Interviewer: The target is a metallopeptidase family protein from an Elusimicrobiota bacterium, and the binder is a nanobody.

Target sequence: MDMNQFEKIIEEAFNRIPRKFKKILEKENIRLLPRESVPAAVKDKFKNSIVFGVFIGVPHNKRSIFNIQSEPTRIELYKESFVMAFTEQEEMETQIIKTVIHEIGHYFGFSEDELRNYLV

Starting nanobody: QVQLVETGGGLVQTGGSLRLSCKASGRTFSTYNMGWFRQAPGKERDFVAKISARDGSTTYADSVKGRFTISRDNASNMVYLLMNNLKPEDTAVYYCAAYKEDKDSGSPGQWDIYWGQGTQVTVSS

Predicted structure:
Amino acid sequence: MDMNQFEKIIEEAFNRIPRKFKKILEKENIRLLPRESVPAAVKDKFKNSIVFGVFIGVPHNKRSIFNIQSEPTRIELYKESFVMAFTEQEEMETQIIKTVIHEIGHYFGFSEDELRNYLV
Amino acid sequence: QVQLVETGGGLVQTGGSLRLSCKASGRTFSTYNMGWFRQAPGKERDFVAKISARDGSTTYADSVKGRFTISRDNASNMVYLLMNNLKPEDTAVYYCAAYKEDKDSGSPGQWDIYWGQGTQVTVSS
């Protein structure tokens, strides 16, 4: 699977995200950014994990007018990790959706039980 | 917990072959996806091959396709990596890995992975 295919799967997965979360992403200008591989810093931080995605940025409830933002708020998704974990596109798309909803949920302080209600 | 021990590494000339073995101990081996990863000096740990717990399907990194074969024997709790036509660029520490979806975790953004200690493979020119 190449990056063009991965990007298309992410686009399709974004279309399946519940409308509530889509509105959050658009309103807050949070981007879904596909990457080929897991960055070294992420691998070092999570060396005992397969990391499908990360949230990068200041959490919504911890924003302050006195913070100087150095990086855009974003969710990164790592093709390497999905390829390692899955061979079937449907399972991969399901995991992509789970990953995005999980990162959005923690950004806004949703509980794991609340997040579970949005996953099939 | 799953404990993993790799064997079979060593020094081999370009074009040669090695077979790595990984013995898994602990809980049910057959439920884990098994994989091989490698780390060359000064580089990140990279995926090499995996074999699915569900159906035994395999996936390979492009750099090793057609040269390496992963296999598993659930009866003996063994995973193998047959490496043929070895190249100097294959020189690395090779790690066995075990992982599966953690359905009880509240953290679907990542899965736990268990690593072996690694075995050195050196391919001389």
């Amino acid at each position: 699977m190449d990056m063009n295919q991965f990007e298309k799967i992410i686009e399709e997965a974004f279309n399946r995200i519940p409308r509530k979360f889509k509105k959050i992403l658009e309103k807050e200008n949070i981007r879904l950014l596909p990457r080929e591989s897991v960055p070294a810093a992420v691998k070092d931080k999570f060396k005992n994990s397969i990391v499908f995605g990360v949230f990068i940025g200041v959490p919504h409830n911890k924003r302050s007018i006195f913070n100087i933002q150095s990086e855009p708020t974003r969710i990164e998704l790592y093709k390497e990790s999905f390829v390692m974990a899955f061979t079937e596109q449907e399972e991969m798309e399901t995991q992509i959706i789970k990953t995005v909803i999980h990162e959005i949920g923690h950004y806004f302080g949703f509980s794991e039980d609340e997040l579970r209600n949005y996953l099939v | 917990q799953v404990q993993l021990v790799e064997t079979g590494g060593g020094l081999v000339q370009t074009g040669g072959s090695l077979r790595l073995s990984c013995k898994a101990s602990g809980r049910t081996f057959s439920t884990y996806n098994m994989g091989w990863f490698r780390q060359a000096p000064g580089k990140e740990r990279d995926f090499v091959a995996k074999i699915s717990a569900r159906d035994g399907s395999t996936t390979y990194a492009d750099s090793v396709k057609g040269r390496f074969t992963i296999s598993r024997d659930n009866a003996s709790n063994m995973v193998y990596l047959l490496m043929n036509n070895l190249k100097p660029e294959d020189t690395a520490v090779y790690y066995c890995a075990a992982y599966k979806e953690d359905k009880d975790s509240g953290s679907p953004g990542q899965w736990d992975i268990y690593w072996g200690q690694g075995t050195q493979v050196t391919v001389s020119s």

What is the site like?

Designer: It spans a strand, nearby helices and loops. Numbering each chain sequentially, the binder's CDR3 makes backbone hydrogen bonds with target Asn48, Ile50 and Phe52, while CDR2 and the framework meet target Met84. Nothing here is measured; structures and binding effects alike are computed.

Interviewer: Binder Asp55 has no steady contact, and Gln110 rests on target Ser49. With D55N/Q110R, would binding get stronger?

Designer: Yes, it is predicted to, so both edits are kept. Asn55 hydrogen-bonds to target Glu88, and Arg110 lies against target Phe46, Ser49 and Val51. Removing a negative charge near a glutamate and lengthening a packing side chain could each contribute.

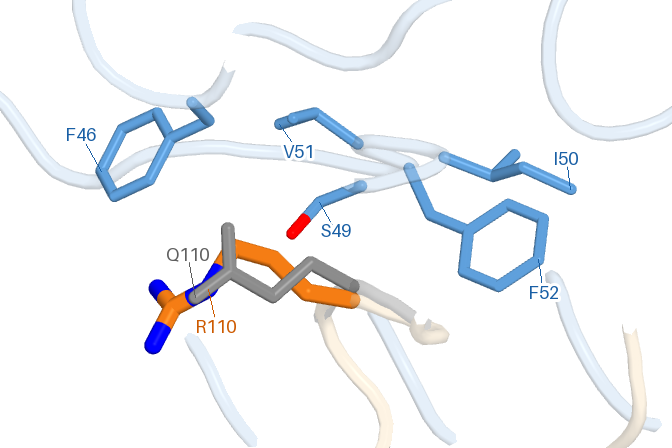
Q110R, with the old side chain gray, the new one orange, and target Phe46, Ser49 and Val51 among the blue residues. Throughout, dashed lines are the polar contacts of just the one model drawn; the discussion ignores those that don't recur across predictions.

Interviewer: Binder Arg54 forms a salt bridge with target Glu91. Binder Tyr99 touches target Ile50 and Ala85 and hydrogen-bonds to the Met84 backbone. Does R54L/Y99L make the binder stickier?

Designer: No, far less sticky in the prediction, so it is dropped. The leucines only graze target Glu91 and Ile50. Neither side chain can make the lost polar bonds, which probably explains the decline, though their shares are unknown.

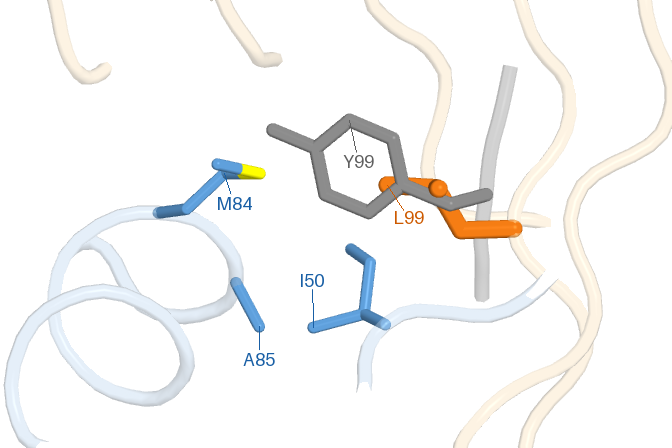
Y99L beside target Ile50, Met84 and Ala85.

Interviewer: Binder Ile113 sits against target Asn48, Ser49 and Ile50. Would you expect I113A to help engagement?

Designer: No, it should hinder it, so isoleucine stays. Alanine keeps the backbone bond to target Asn48 but stops packing against it, suggesting that bulk matters here. CDR2 also loses its hydrogen bonds to target Glu88.

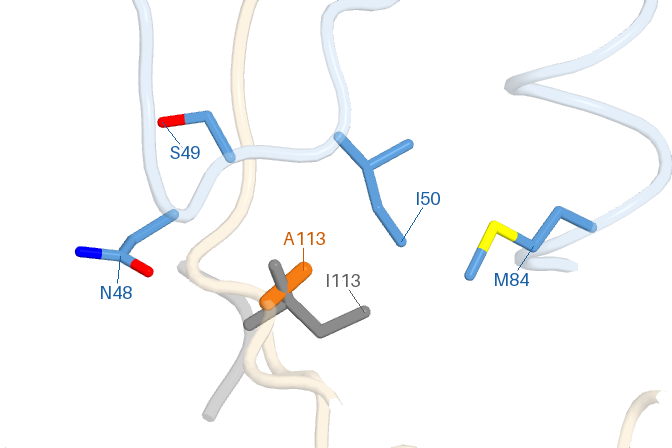
I113A beside target Asn48, Ser49 and Ile50.

Interviewer: Binder Ser52 brushes target Thr87, and binder Asp112 brushes target Asn48 and Ser49. What would you expect from S52G/D112K?

Designer: Probably no change in predicted strength, and neither edit is kept. Gly52 has no steady contact, and Lys112 remains peripheral, perhaps why reversing the charge is tolerated.

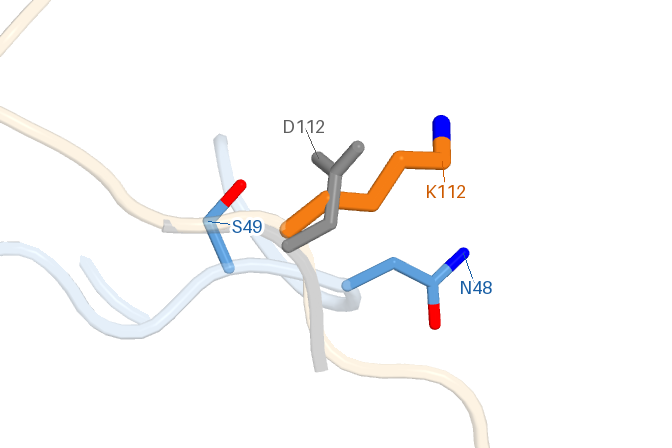
D112K beside target Asn48 and Ser49.

Interviewer: Binder Arg110 covers target Phe46, Ser49 and Val51. Which way does affinity move with R110P?

Designer: Sharply downward, by prediction, so arginine stays. The mutant has no reliable bound arrangement to inspect. Proline removes the long side chain and may distort the backbone where CDR3 pairs with the target's strand.

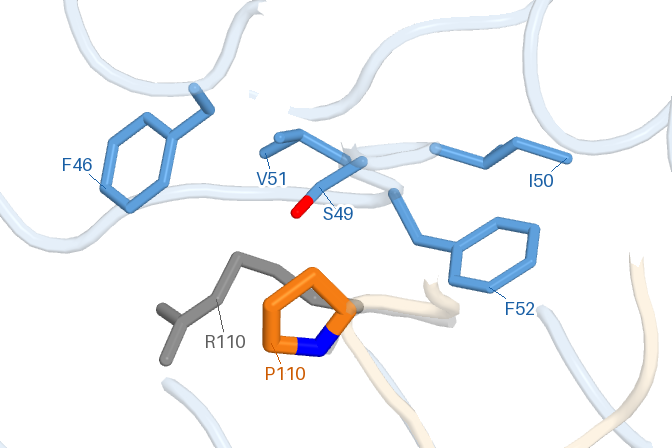
R110P with target Phe46, Ser49 and Val51.

Interviewer: Binder Asn33 and Ser105 just reach target Ala85 and Arg116, respectively. Does N33D/S105L make a better binder?

Designer: No, a worse one is predicted, and it is set aside. Asp33 still grazes target Ala85, and Leu105 grazes target Glu112. Hydrogen bonds shift elsewhere, but the contacts offer no clear explanation.

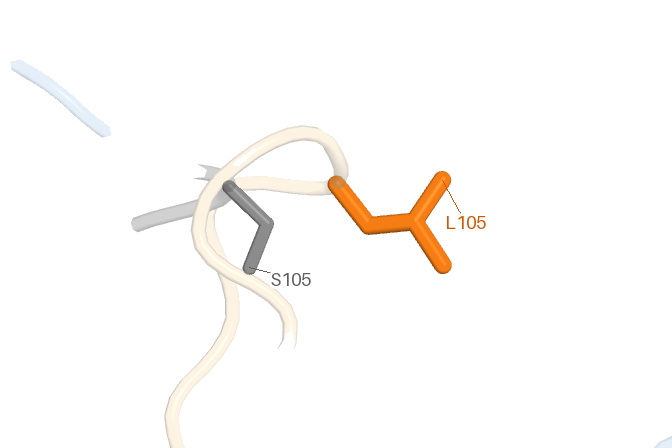
S105L, with no target residue near enough to draw.

Interviewer: Binder Arg110 and Ile113 both lean on target Ser49 and its neighbours. If the binder carried R110Y/I113V, would binding strengthen?

Designer: No, it is expected to weaken, so neither is adopted. Tyr110 touches the same residues as arginine, while Val113, like alanine, loses packing on target Asn48. That fits a need for isoleucine's bulk, although tyrosine may cost something too.

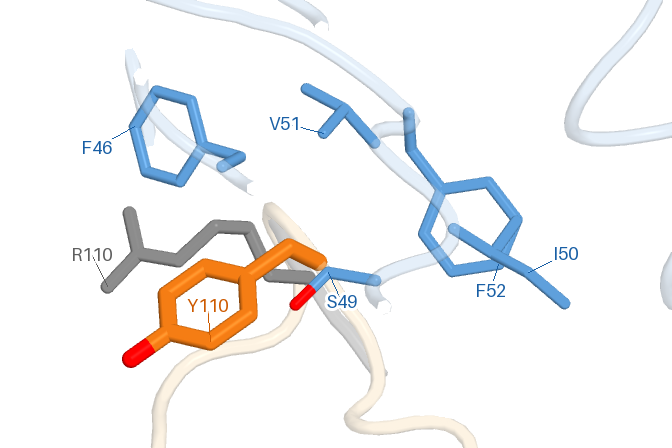
R110Y beside target Phe46, Ser49 and Val51.

Interviewer: Binder Ser107 lightly touches target His102 and Glu112. Does S107T make it stickier?

Designer: No, about equally sticky as modelled, so serine remains. Threonine makes the same faint contacts, its extra methyl apparently finding little to hold.

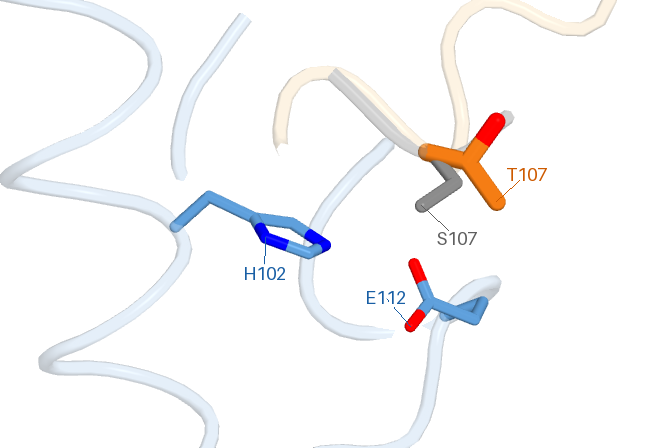
S107T beside target His102 and Glu112.

Interviewer: Binder Ser57 rests on target Thr87 and hydrogen-bonds to target Glu88. Should S57G help engagement?

Designer: No, predicted engagement seems unaffected, and the best design so far stands. Glycine loses the bond and scarcely reaches Thr87, so those contacts appear dispensable.

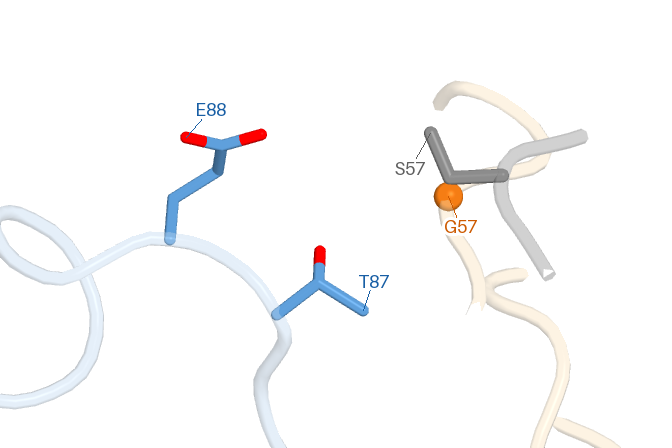
S57G beside target Thr87 and Glu88.

Interviewer: Binder Gly109 pairs with the backbone of target Phe52. What should G109P do to binding?

Designer: Strengthen it, the prediction says, and proline is carried forward. It keeps that bond and adds packing against target Gly53, Thr99 and Glu103, plausibly filling space glycine leaves empty. Binder Pro108 also trades contacts, gaining target Phe46 and Val51, and binder Asp104 gains a salt bridge to target Arg116.

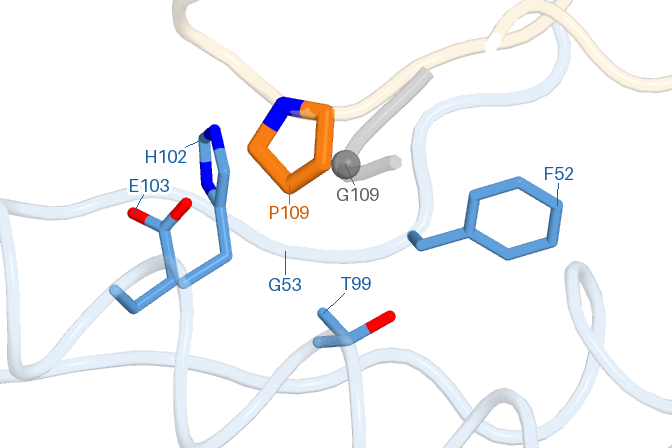
G109P among target Phe52, Gly53, Thr99 and Glu103.

Interviewer: S52Y/D104W replaces that aspartate and the binder serine bordering target Thr87. Where does affinity go?

Designer: Computed affinity goes down, so both are discarded. Tyr52 packs against target Thr87, and Trp104 against target Thr99 and His102, but the salt bridge is gone. The added packing may not repay that loss, though either edit could be responsible.

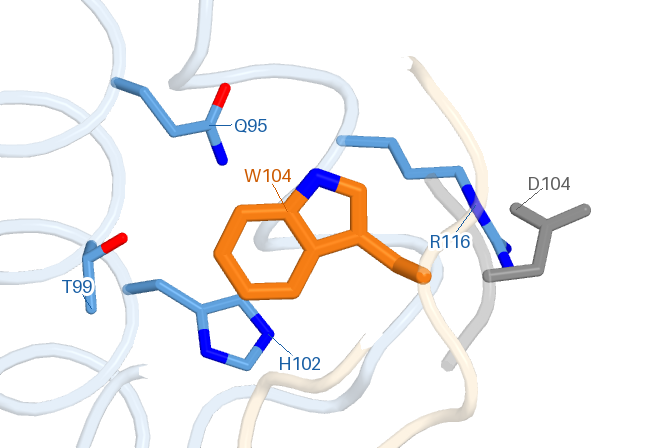
D104W with target Thr99, His102 and Arg116.

Interviewer: Binder Tyr99 holds target Ile50, Met84 and Ala85, while binder Asp112 skims target Asn48 and Ser49. Is Y99P/D112S a better binder?

Designer: No, it is predicted to be far worse and goes no further. No dependable pose emerges. I suspect the loss of tyrosine's ring and hydroxyl, since position 112 accepts lysine in an earlier mutant.

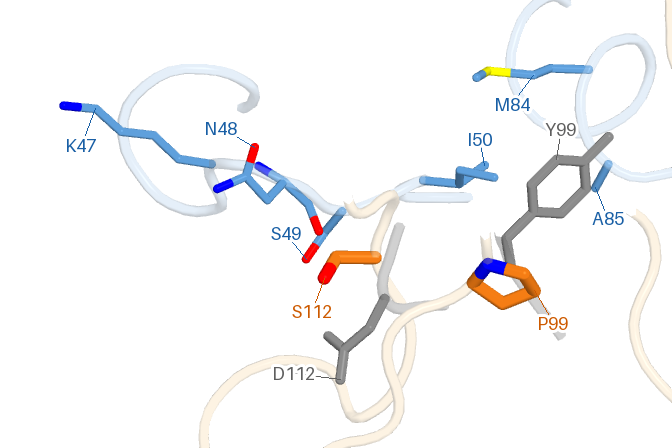
Y99P/D112S laid onto the earlier design's pose, with target Asn48, Ser49, Ile50, Met84 and Ala85.

Interviewer: Binder Lys50 hydrogen-bonds to the target backbone at Val83, Met84 and Phe86 and touches Thr87. Binder Arg54 pairs with target Glu91. Would K50P/R54K bind more strongly?

Designer: Yes, according to the prediction, making it the best design so far. Lys54 preserves the salt bridge. Pro50 gives up the hydrogen bonds but still meets Thr87, and binder Phe47 now packs against target Val83 and Met84. Nonpolar packing may suit this patch better than a lysine, which is costly to strip of water, but neither edit is isolated.

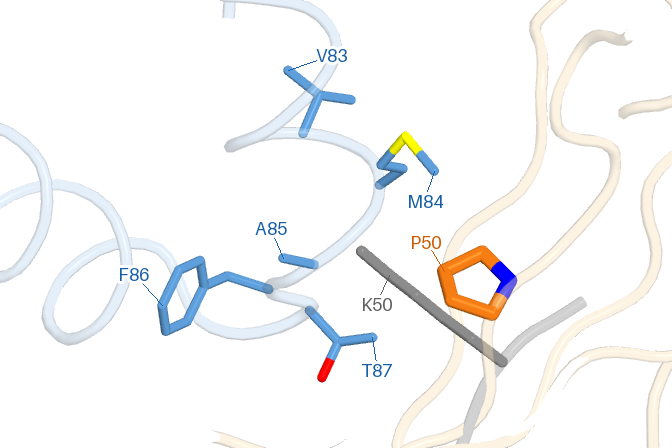
K50P beside target Val83, Met84, Phe86 and Thr87.

Interviewer: Binder Ser57 now hydrogen-bonds to target Thr87, and binder Tyr99 still holds target Ile50 and Met84. Is S57R/Y99R stickier?

Designer: No, it is modelled as less sticky and is left behind. Arg57 forms a salt bridge with target Glu91, but binder Lys54 loses its own, and Arg99 finds no steady partner. The mutant seems to swap one bridge for another while forfeiting tyrosine's contacts.

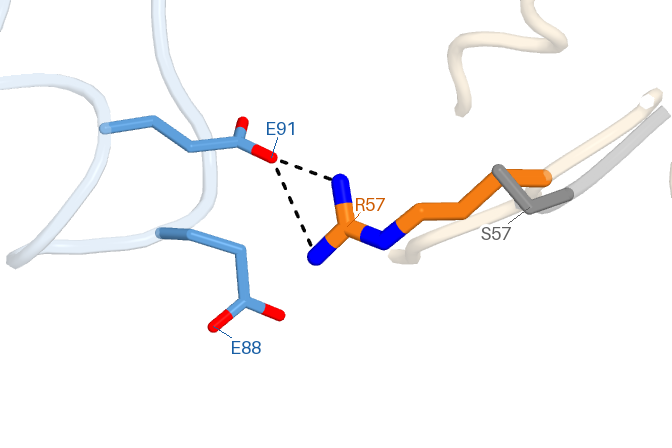
S57R, with the old binder laid onto the new pose, near target Glu88 and Glu91.

Interviewer: Y99R/S107L replaces the same tyrosine along with binder Ser107, which now rests on target His106. Would that help engagement?

Designer: No, it is expected to hinder it greatly, so neither edit stays. The binder cannot be placed with confidence. Losing tyrosine is again a likely cause, and leucine may add crowding.

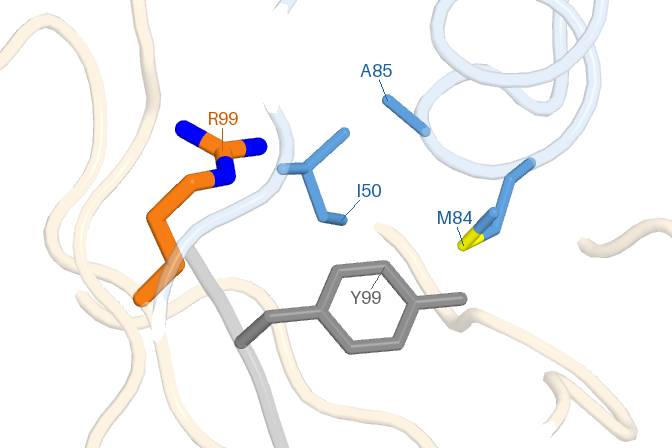
Y99R with target Ile50, Met84 and Ala85.

Interviewer: Binder Met34 has no steady target contact. Binder Pro109 bonds to target Phe52 and touches Gly53, Thr99 and Glu103. What do you expect of M34I/P109T?

Designer: Stronger predicted binding, and both edits are kept. Thr109 makes backbone bonds with target Phe52 and Gly53 and hydrogen-bonds to target His102 and Glu103. Threonine offers a hydroxyl and a backbone NH that proline lacks, which probably suits this polar pocket. Ile34 still makes no steady contact, though an indirect contribution is possible.

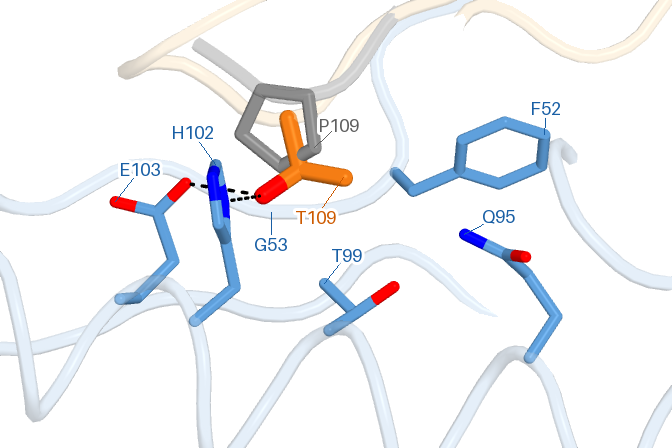
P109T among target Phe52, Gly53, His102 and Glu103.

Interviewer: Binder Ser57 hydrogen-bonds to target Thr87 and Glu88, while binder Glu101 hardly reaches target Gln95 and Lys98. Which way does S57D/E101R move affinity?

Designer: Steeply downward in the prediction, so it is rejected. Asp57 still touches Thr87 but loses both bonds and puts negative charge beside Glu88, while Arg101 packs against target Phe86. Since glycine is tolerated at 57, repulsion is a likelier cause than the missing bonds, and arginine may contribute.

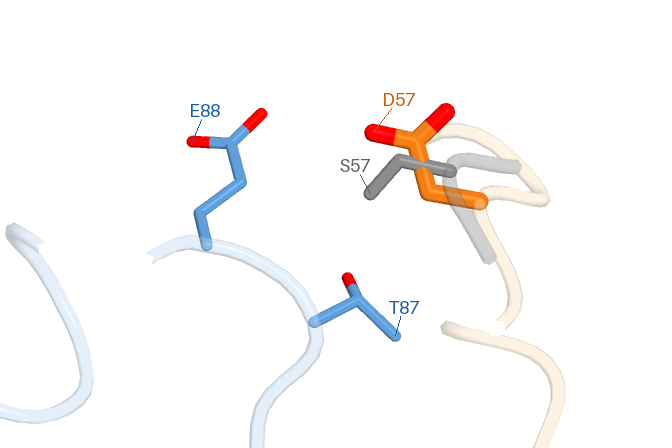
S57D beside target Thr87 and Glu88.

Interviewer: Which design comes out best overall?

Designer: The one carrying M34I/K50P/R54K/D55N/G109T/Q110R. It is predicted to bind far better than the start, with a confidently modelled interface.

Final sequence: QVQLVETGGGLVQTGGSLRLSCKASGRTFSTYNIGWFRQAPGKERDFVAPISAKNGSTTYADSVKGRFTISRDNASNMVYLLMNNLKPEDTAVYYCAAYKEDKDSGSPTRWDIYWGQGTQVTVSS

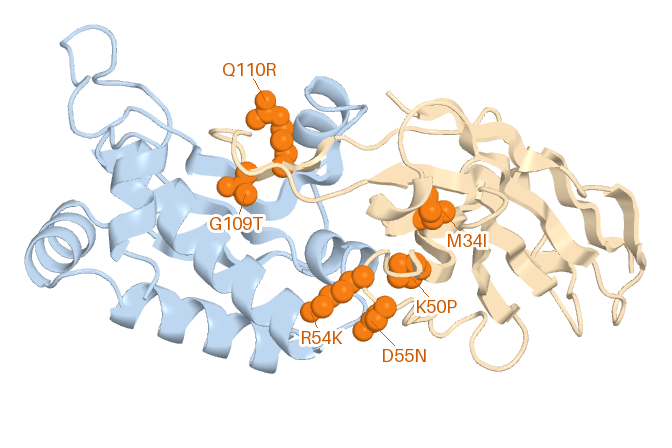
The final complex, with the target pale blue, the binder pale orange and side chains that differ from the start as orange spheres.

Interviewer: What does this target want from a binder?

Designer: The predictions favor a CDR3 that pairs with the target backbone from Asn48 to Gly53. On the binder, that means a small hydrogen-bonding threonine at 109, a long arginine at 110 and isoleucine's full bulk at 113. Binder Trp111, never varied, packs against target Phe52, Ala85 and Phe86, and binder Tyr99 links target Ile50 to Met84.

Around CDR2, they favor binder Pro50 with Phe47 on the target's Val83 and Met84 patch, a positive residue at 54 for target Glu91, and neutral residues at 55 and 57 near target Glu88. They argue against negative charge there, replacing binder Tyr99, shrinking Ile113 or putting proline at 110. Many of these preferences come from paired edits, so individual roles remain inferences.